Biochemist: How does a binder grip a site where helical leucines and alanines, which favor burial, lie beside charged side chains that are costly to strip of water? The target is a PepSY domain-containing protein from Alphaproteobacteria, and the binder is a nanobody.

Target: MDVDKAIALVSAAGIELTDRRRNGNDDGWSLSFSNGAALEVGDDGKVSASGKGAEAVASLLGLQAKPAGG

Starting nanobody: QVQLVESGGGLVQAGGSLRLSCAASGSSSITPVGGWYRQAPGKERELVAAISSVGFTAYADSVKGRFTISRDNAKNTVYLQMNSLKPEDTAVYYCNFDPFDLGSTSDPEGSYWGKGTPVTVSS

The two are predicted to dock like this:
Amino acid sequence: MDVDKAIALVSAAGIELTDRRRNGNDDGWSLSFSNGAALEVGDDGKVSASGKGAEAVASLLGLQAKPAGG
Amino acid sequence: QVQLVESGGGLVQAGGSLRLSCAASGSSSITPVGGWYRQAPGKERELVAAISSVGFTAYADSVKGRFTISRDNAKNTVYLQMNSLKPEDTAVYYCNFDPFDLGSTSDPEGSYWGKGTPVTVSS
């Protein structure tokens, strides 16, 4: 999934992008959203969600969120 | 494996309408994130519309109010209804699916792409 599609879909659900930057390894993008969620979007197309609100964002994008307590 | 088949493109006059279809085969229980992209000659491919697995839609600013993305889950098909077409909408349109299990595989199953369907809008 590319970063533009991820941003567009999350924003359409009313969750606003608050920050967009290259990650520390310069191999993808780090995105921050108004509900406290963070997305890592790799240059290889892999996407992961973390932080508060990550489950909502993962569901919108069709990602499988890791269950807590694993 | 998922195969995407696009249809519905062609030549249309400005102000006209077209409906693009993108049918997925080889997936039986996936509700993918769908997308339509376009590429005009000499330009980069751009996102036109996207639809999430739960039905939220997003559009490029240049097509808002004119284009509508939708899904028919029974047919595993995503549509792009294009109204009020302009010559600047002329491009090859590509459909794209991101399967539900994006993080579970070692290959890039995060995106499946159609071959593209050309749309020409004459003035």

Structural biologist: All structures and outcomes here are computed, not measured. Numbering runs sequentially along each chain. Initially, binder Asp98 and Asn96 make polar contacts with target Lys5, and binder Tyr37 hydrogen-bonds to target Asp2. The CDR2 loop covers target Ala8, Leu9, Ala13 and Leu60.

Biochemist: What happens on changing the binder's aspartate 98 to leucine, in CDR3?

Structural biologist: A large predicted loss. Asp98 rests against target Met1 and forms a salt bridge with target Lys5. Leucine is similar in size but uncharged, and the mutant cannot be placed reliably, suggesting that the charge pairing matters.

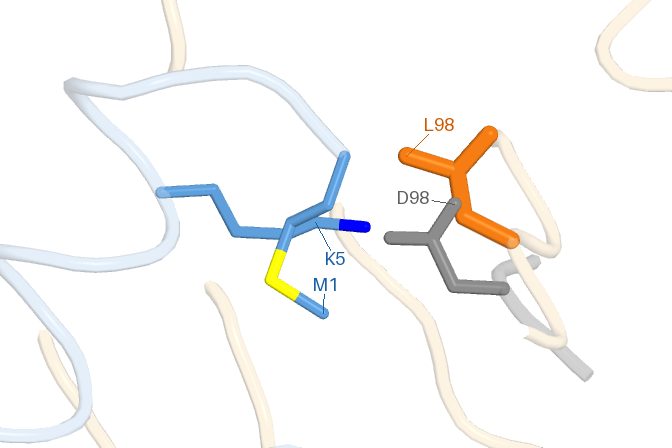
Aspartate 98 to leucine, overlaid on the earlier pose near target Met1 and Lys5, with the old side chain gray, the new one orange and target residues blue. These views use one predicted model apiece and draw its polar contacts as dashes; only those that persist from model to model count as bonds in the text.

Biochemist: What about glycines 34 and 35 to tyrosine in CDR1, with serine 52 to methionine in CDR2?

Structural biologist: Predicted binding is weaker. Both glycines graze target Lys5, while Ser52 lies against target Leu9. No dependable arrangement emerges for the mutant. Added bulk may crowd the interface, but no single substitution can be blamed.

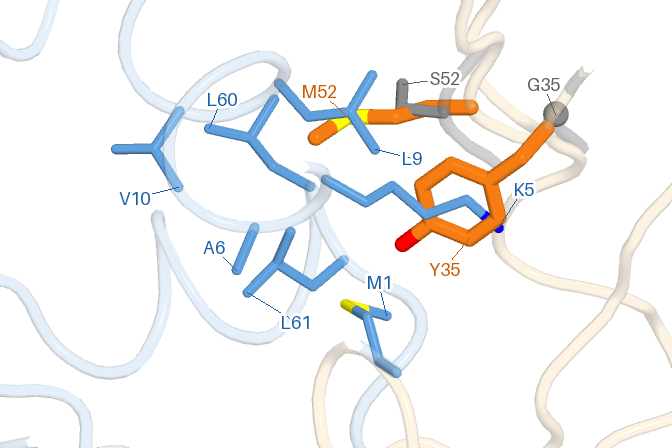
Serine 52 to methionine and glycine 35 to tyrosine, overlaid on the earlier pose near target Lys5, Leu9 and Leu60.

Biochemist: And alanine 58 to leucine, in CDR2?

Structural biologist: The modelled interaction gets much weaker. Alanine's methyl group fits against target Ala8 and Leu9, whereas with leucine the docking is uncertain. There is probably too little room beside this helix for a larger side chain, even a hydrophobic one.

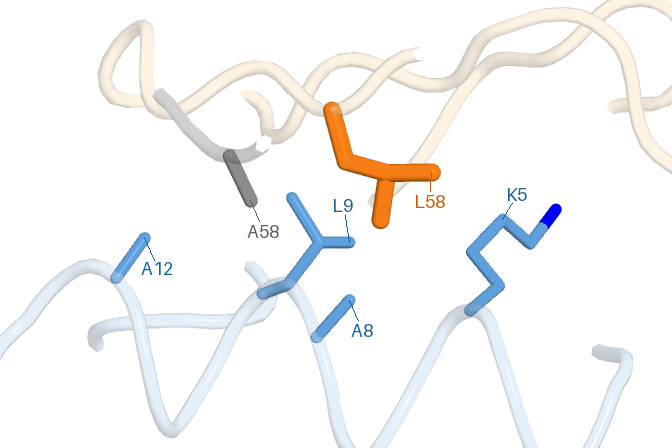
Alanine 58 to leucine, with target Lys5, Ala8, Leu9 and Ala12.

Biochemist: Suppose alanine 58 to leucine comes with isoleucine 51 to tyrosine and serine 52 to phenylalanine, all in CDR2.

Structural biologist: That mutant heavily underperforms in silico. All three original residues meet target Leu9, Ile51 only faintly, and their replacements have no trustworthy placement. Leu58 is damaging alone, so the aromatic rings' effects remain unclear.

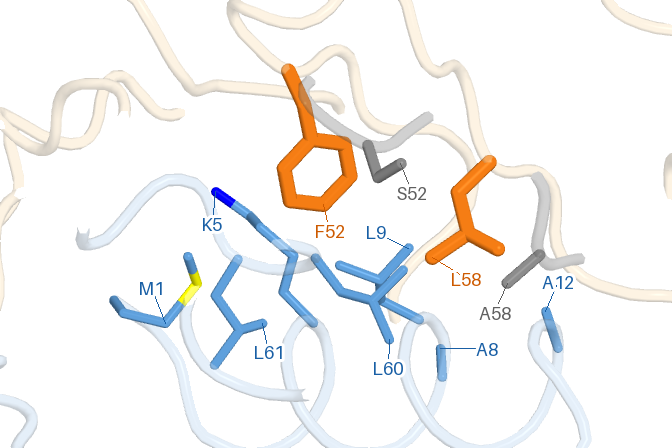
Serine 52 to phenylalanine and alanine 58 to leucine, with target Ala8, Leu9 and Leu60.

Biochemist: In CDR3, what of aspartate 98 to isoleucine, phenylalanine 100 to asparagine and serine 111 to tryptophan?

Structural biologist: Predicted binding is sharply reduced. Originally Phe100 lies on target Gly62 and Ser111 skims target Met1; the new contacts are unresolved. Isoleucine cannot keep the salt bridge to target Lys5, a plausible cause, though the other substitutions may contribute.

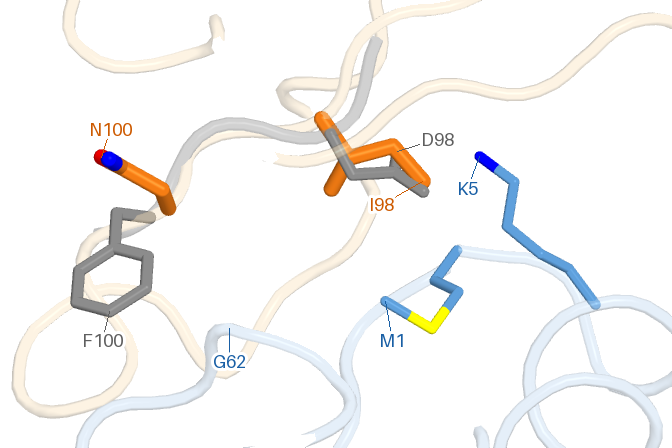
Aspartate 98 to isoleucine and phenylalanine 100 to asparagine, overlaid on the earlier pose near target Met1, Lys5 and Gly62.

Biochemist: How does aspartate 98 to leucine fare alongside threonine 105 to aspartate, also in CDR3?

Structural biologist: It gives a large predicted loss. Thr105 brushes target Lys46, so an acid there could in principle find a partner. But the complex is poorly defined, and the new charge apparently cannot replace the one removed from beside target Lys5.

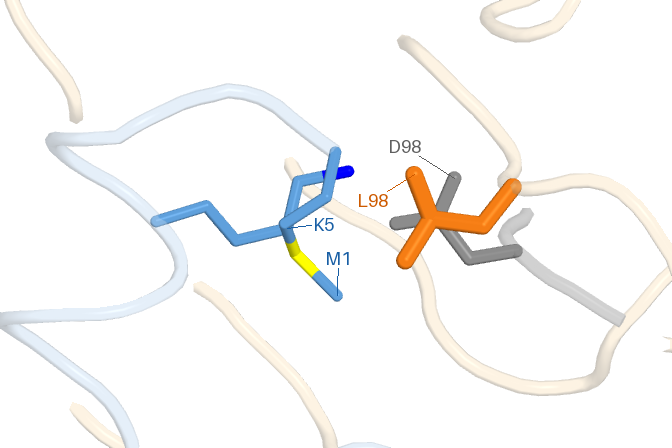
Aspartate 98 to leucine, with target Met1 and Lys5.

Biochemist: And isoleucine 51 to leucine, with aspartate 101 to arginine in CDR3?

Structural biologist: Predicted binding is essentially unchanged, so the starting design remains the current lead. Either residue at 51 only grazes target Leu9. Arg101 keeps aspartate's marginal contact with target Gly62 and Gln64 and also brushes Leu63. Such loose contact may explain why reversing the charge is tolerated.

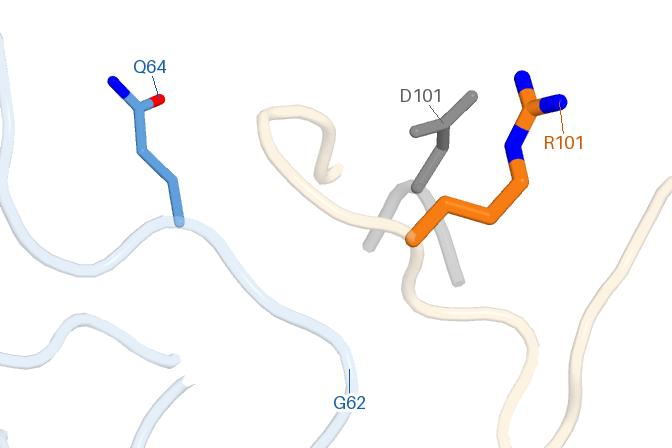
Aspartate 101 to arginine, with target Gly62 and Gln64.

Biochemist: What does phenylalanine 56 to leucine do in CDR2?

Structural biologist: It brings a predicted gain, and this mutant becomes the current lead. Phenylalanine contacts target Ala13 and Leu60, while leucine settles against target Ala12 and Ala13. The smaller, branched side chain seems to fit this alanine-lined stretch of helix better than a flat ring.

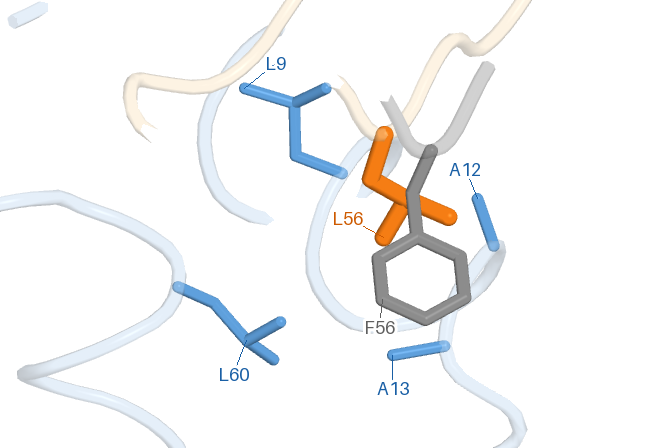
Phenylalanine 56 to leucine, with target Leu9, Ala12, Ala13 and Leu60.

Biochemist: On that background, what about isoleucine 51 to tyrosine with alanine 58 to lysine?

Structural biologist: Predicted binding is far weaker. Ile51 is peripheral to target Leu9, Ala58 sits against Ala8 and Leu9, and the mutant finds no convincing orientation. Lysine may crowd the helix, as leucine seems to, and bury a charge, although Tyr51 could also contribute.

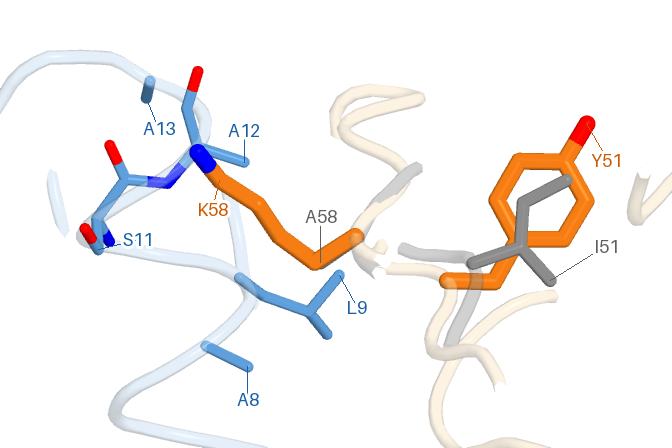
Alanine 58 to lysine and isoleucine 51 to tyrosine, overlaid on the earlier pose near target Ala8, Leu9 and Ala12.

Biochemist: And aspartate 98 to serine?

Structural biologist: The modelled interaction becomes much weaker, with no reliable geometry. Serine is small and polar but cannot form aspartate's salt bridge to target Lys5. Polarity alone appears insufficient here.

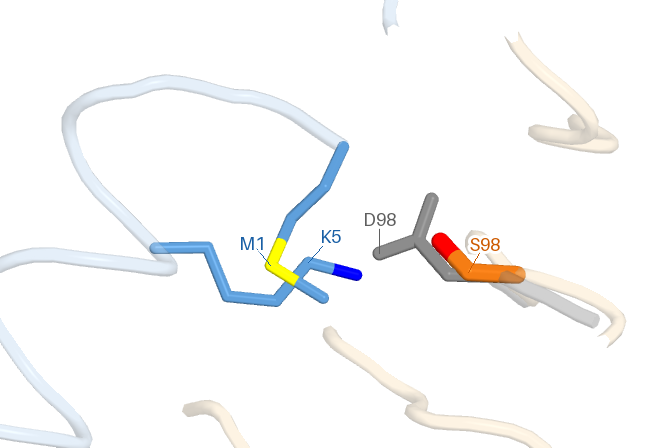
Aspartate 98 to serine, overlaid on the earlier pose near target Met1 and Lys5.

Biochemist: What follows from serine 52 to asparagine, with proline 108 to tyrosine in CDR3?

Structural biologist: Predicted binding is improved, and both substitutions enter the current lead. Asn52 keeps serine's contact with target Leu9 and adds a hydrogen bond to the backbone of target Leu60. Pro108 has no persistent contact, whereas Tyr108 lies against target Gly45 and hydrogen-bonds to its backbone. Binder Leu102 also gains packing against target Leu63. Longer polar side chains plausibly help by reaching exposed backbone, but the credit cannot be divided.

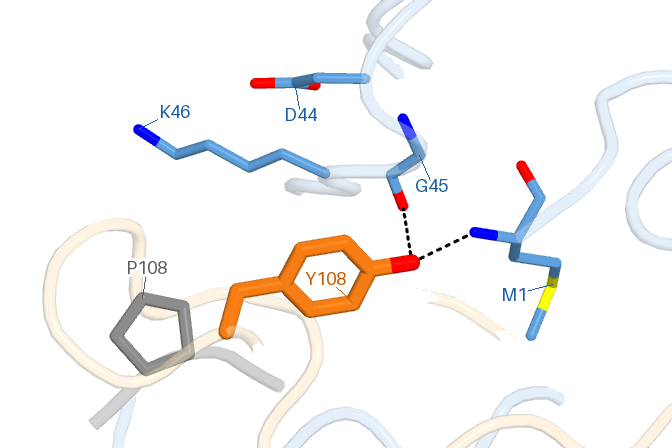
Proline 108 to tyrosine, with target Met1, Asp44, Gly45 and Lys46.

Biochemist: Within CDR3, how about aspartate 98 to tyrosine, glycine 103 to threonine and tyrosine 108 to glutamine?

Structural biologist: This greatly underperforms the current lead in silico. Tyr98 still touches target Met1 but lacks the salt bridge to Lys5. Thr103 loses glycine's faint contact with target Val47, Gln108 gives up the hold on target Gly45, and binder Leu102 leaves target Met1. Several of these losses probably add up.

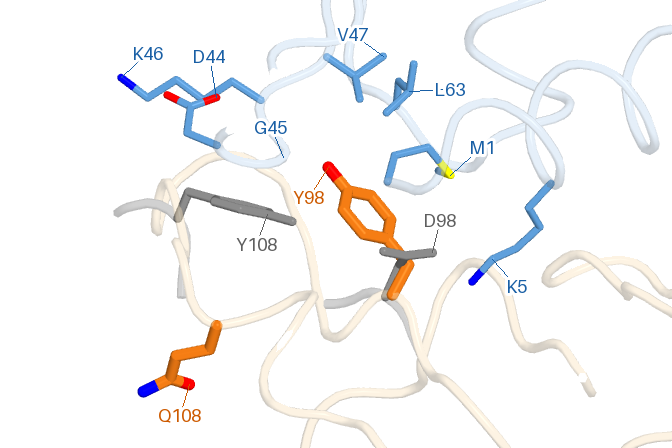
Aspartate 98 to tyrosine and tyrosine 108 to glutamine, with target Met1, Lys5 and Gly45.

Biochemist: Consider valine 33 to threonine in CDR1, with glycine 103 to serine and glutamate 109 to leucine in CDR3.

Structural biologist: Predicted binding stays about level, so none is kept. Thr33 retains valine's packing against target Lys5, Leu9 and Leu61 and hydrogen-bonds to Lys5 through side chain and backbone. However, both it and binder Leu102 lose target Met1. Position 103 trades a glancing contact with target Val47 for one with Gln64, and 109 has no lasting contact either way.

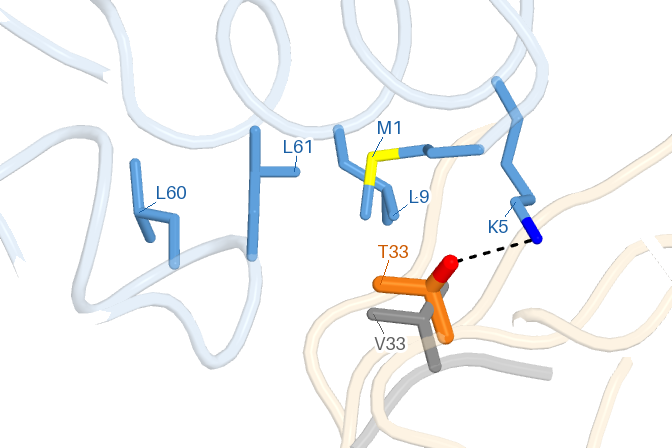
Valine 33 to threonine, with target Met1, Lys5, Leu9 and Leu61.

Biochemist: And valine 33 to threonine alone?

Structural biologist: There is no appreciable predicted gain or loss, and the current lead stands. The same hydrogen bonds to target Lys5 appear, and the contact with target Met1 goes. Replacing a methyl with a hydroxyl may trade packing for polar bonding of similar worth.

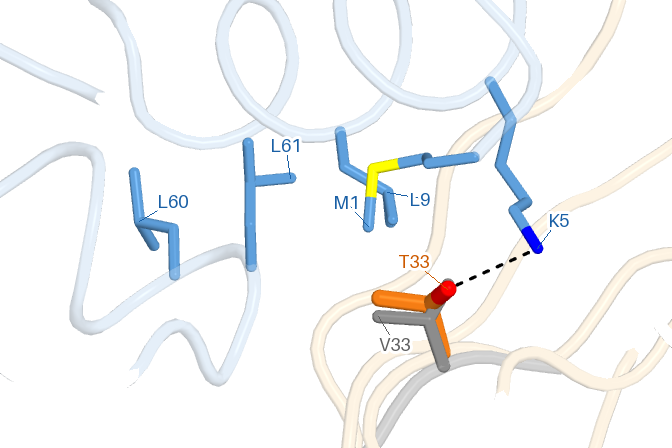
Valine 33 to threonine, beside target Met1, Lys5, Leu9, Leu60 and Leu61.

Biochemist: What about glycine 35 to tryptophan, with leucine 56 to phenylalanine?

Structural biologist: The predicted loss is large. Gly35 lightly touches target Lys5 and Leu56 covers target Ala12 and Ala13, but the mutant's placement is uncertain. Phe56 is less favorable yet docks in the starting design, so I suspect tryptophan's bulk does much of the harm.

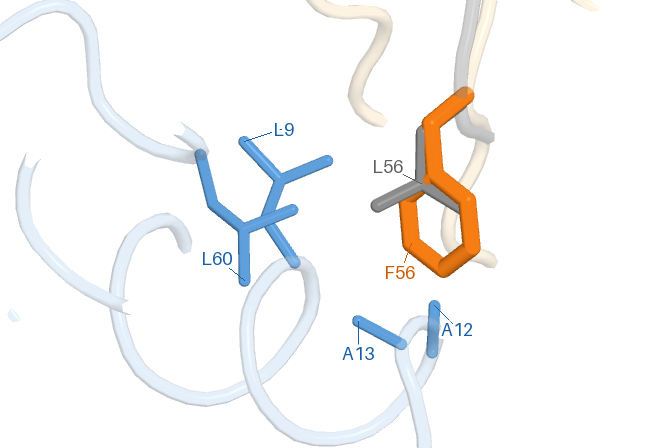
Leucine 56 to phenylalanine, overlaid on the earlier pose near target Ala12, Ala13 and Leu60.

Biochemist: And proline 32 to alanine and valine 33 to threonine in CDR1, with aspartate 107 to asparagine in CDR3?

Structural biologist: The modelled interaction gets stronger, and all three join the current lead. Pro32 presses on target Gly62, whereas Ala32 only skims Leu61 and Gly62, and binder Phe100 regains packing against Gly62. Thr33 hydrogen-bonds to target Lys5 and loses Met1. Neither residue at 107 makes steady contact. Since Thr33 alone is neutral, the gain presumably needs at least one companion, but the contacts do not clearly explain it.

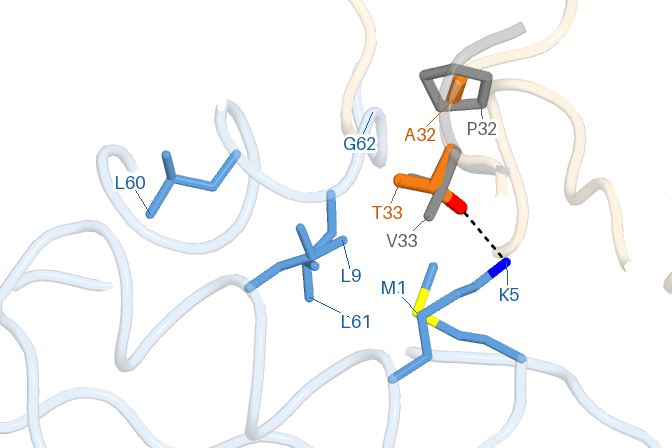
Valine 33 to threonine and proline 32 to alanine, with target Lys5, Leu9, Leu61 and Gly62.

Biochemist: Which design comes out best overall?

Structural biologist: That one, carrying Ala32, Thr33, Asn52, Leu56, Asn107 and Tyr108. Its predicted binding is far stronger than the starting design's, with moderate confidence in the interface.

Final nanobody: QVQLVESGGGLVQAGGSLRLSCAASGSSSITATGGWYRQAPGKERELVAAINSVGLTAYADSVKGRFTISRDNAKNTVYLQMNSLKPEDTAVYYCNFDPFDLGSTSNYEGSYWGKGTPVTVSS

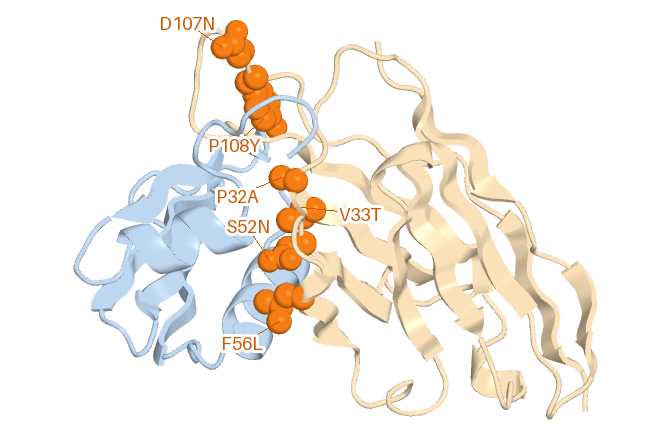
The whole final complex, with the target pale blue, the binder pale orange and side chains that differ from the start as orange spheres.

Biochemist: So what does this target want from a binder?

Structural biologist: The predictions favor aspartate at binder position 98, paired with target Lys5, which also hydrogen-bonds to binder Asn96 and Thr33, though valine at 33 does about as well when compared directly. Nearby, framework Tyr37 holds target Asp2, but it is never varied.

Along the helix from target Ala8 to Ala13, they favor compact hydrophobic side chains: alanine at binder position 58, and leucine over phenylalanine at 56. Binder Asn52 and Tyr108, favored as a pair, supply hydrogen bonds to the target backbone, with Tyr108 reaching target Asp44 in the final model. Binder Phe100 and the backbone of Asp101 meet target Gly62, while binder Leu102 covers the nonpolar target residues Met1, Val47 and Leu63.

The predictions argue against removing the charge at binder position 98 or enlarging 58. Bulky residues at 34, 35, 51 and 52 also look risky, though that evidence comes only from combined substitutions.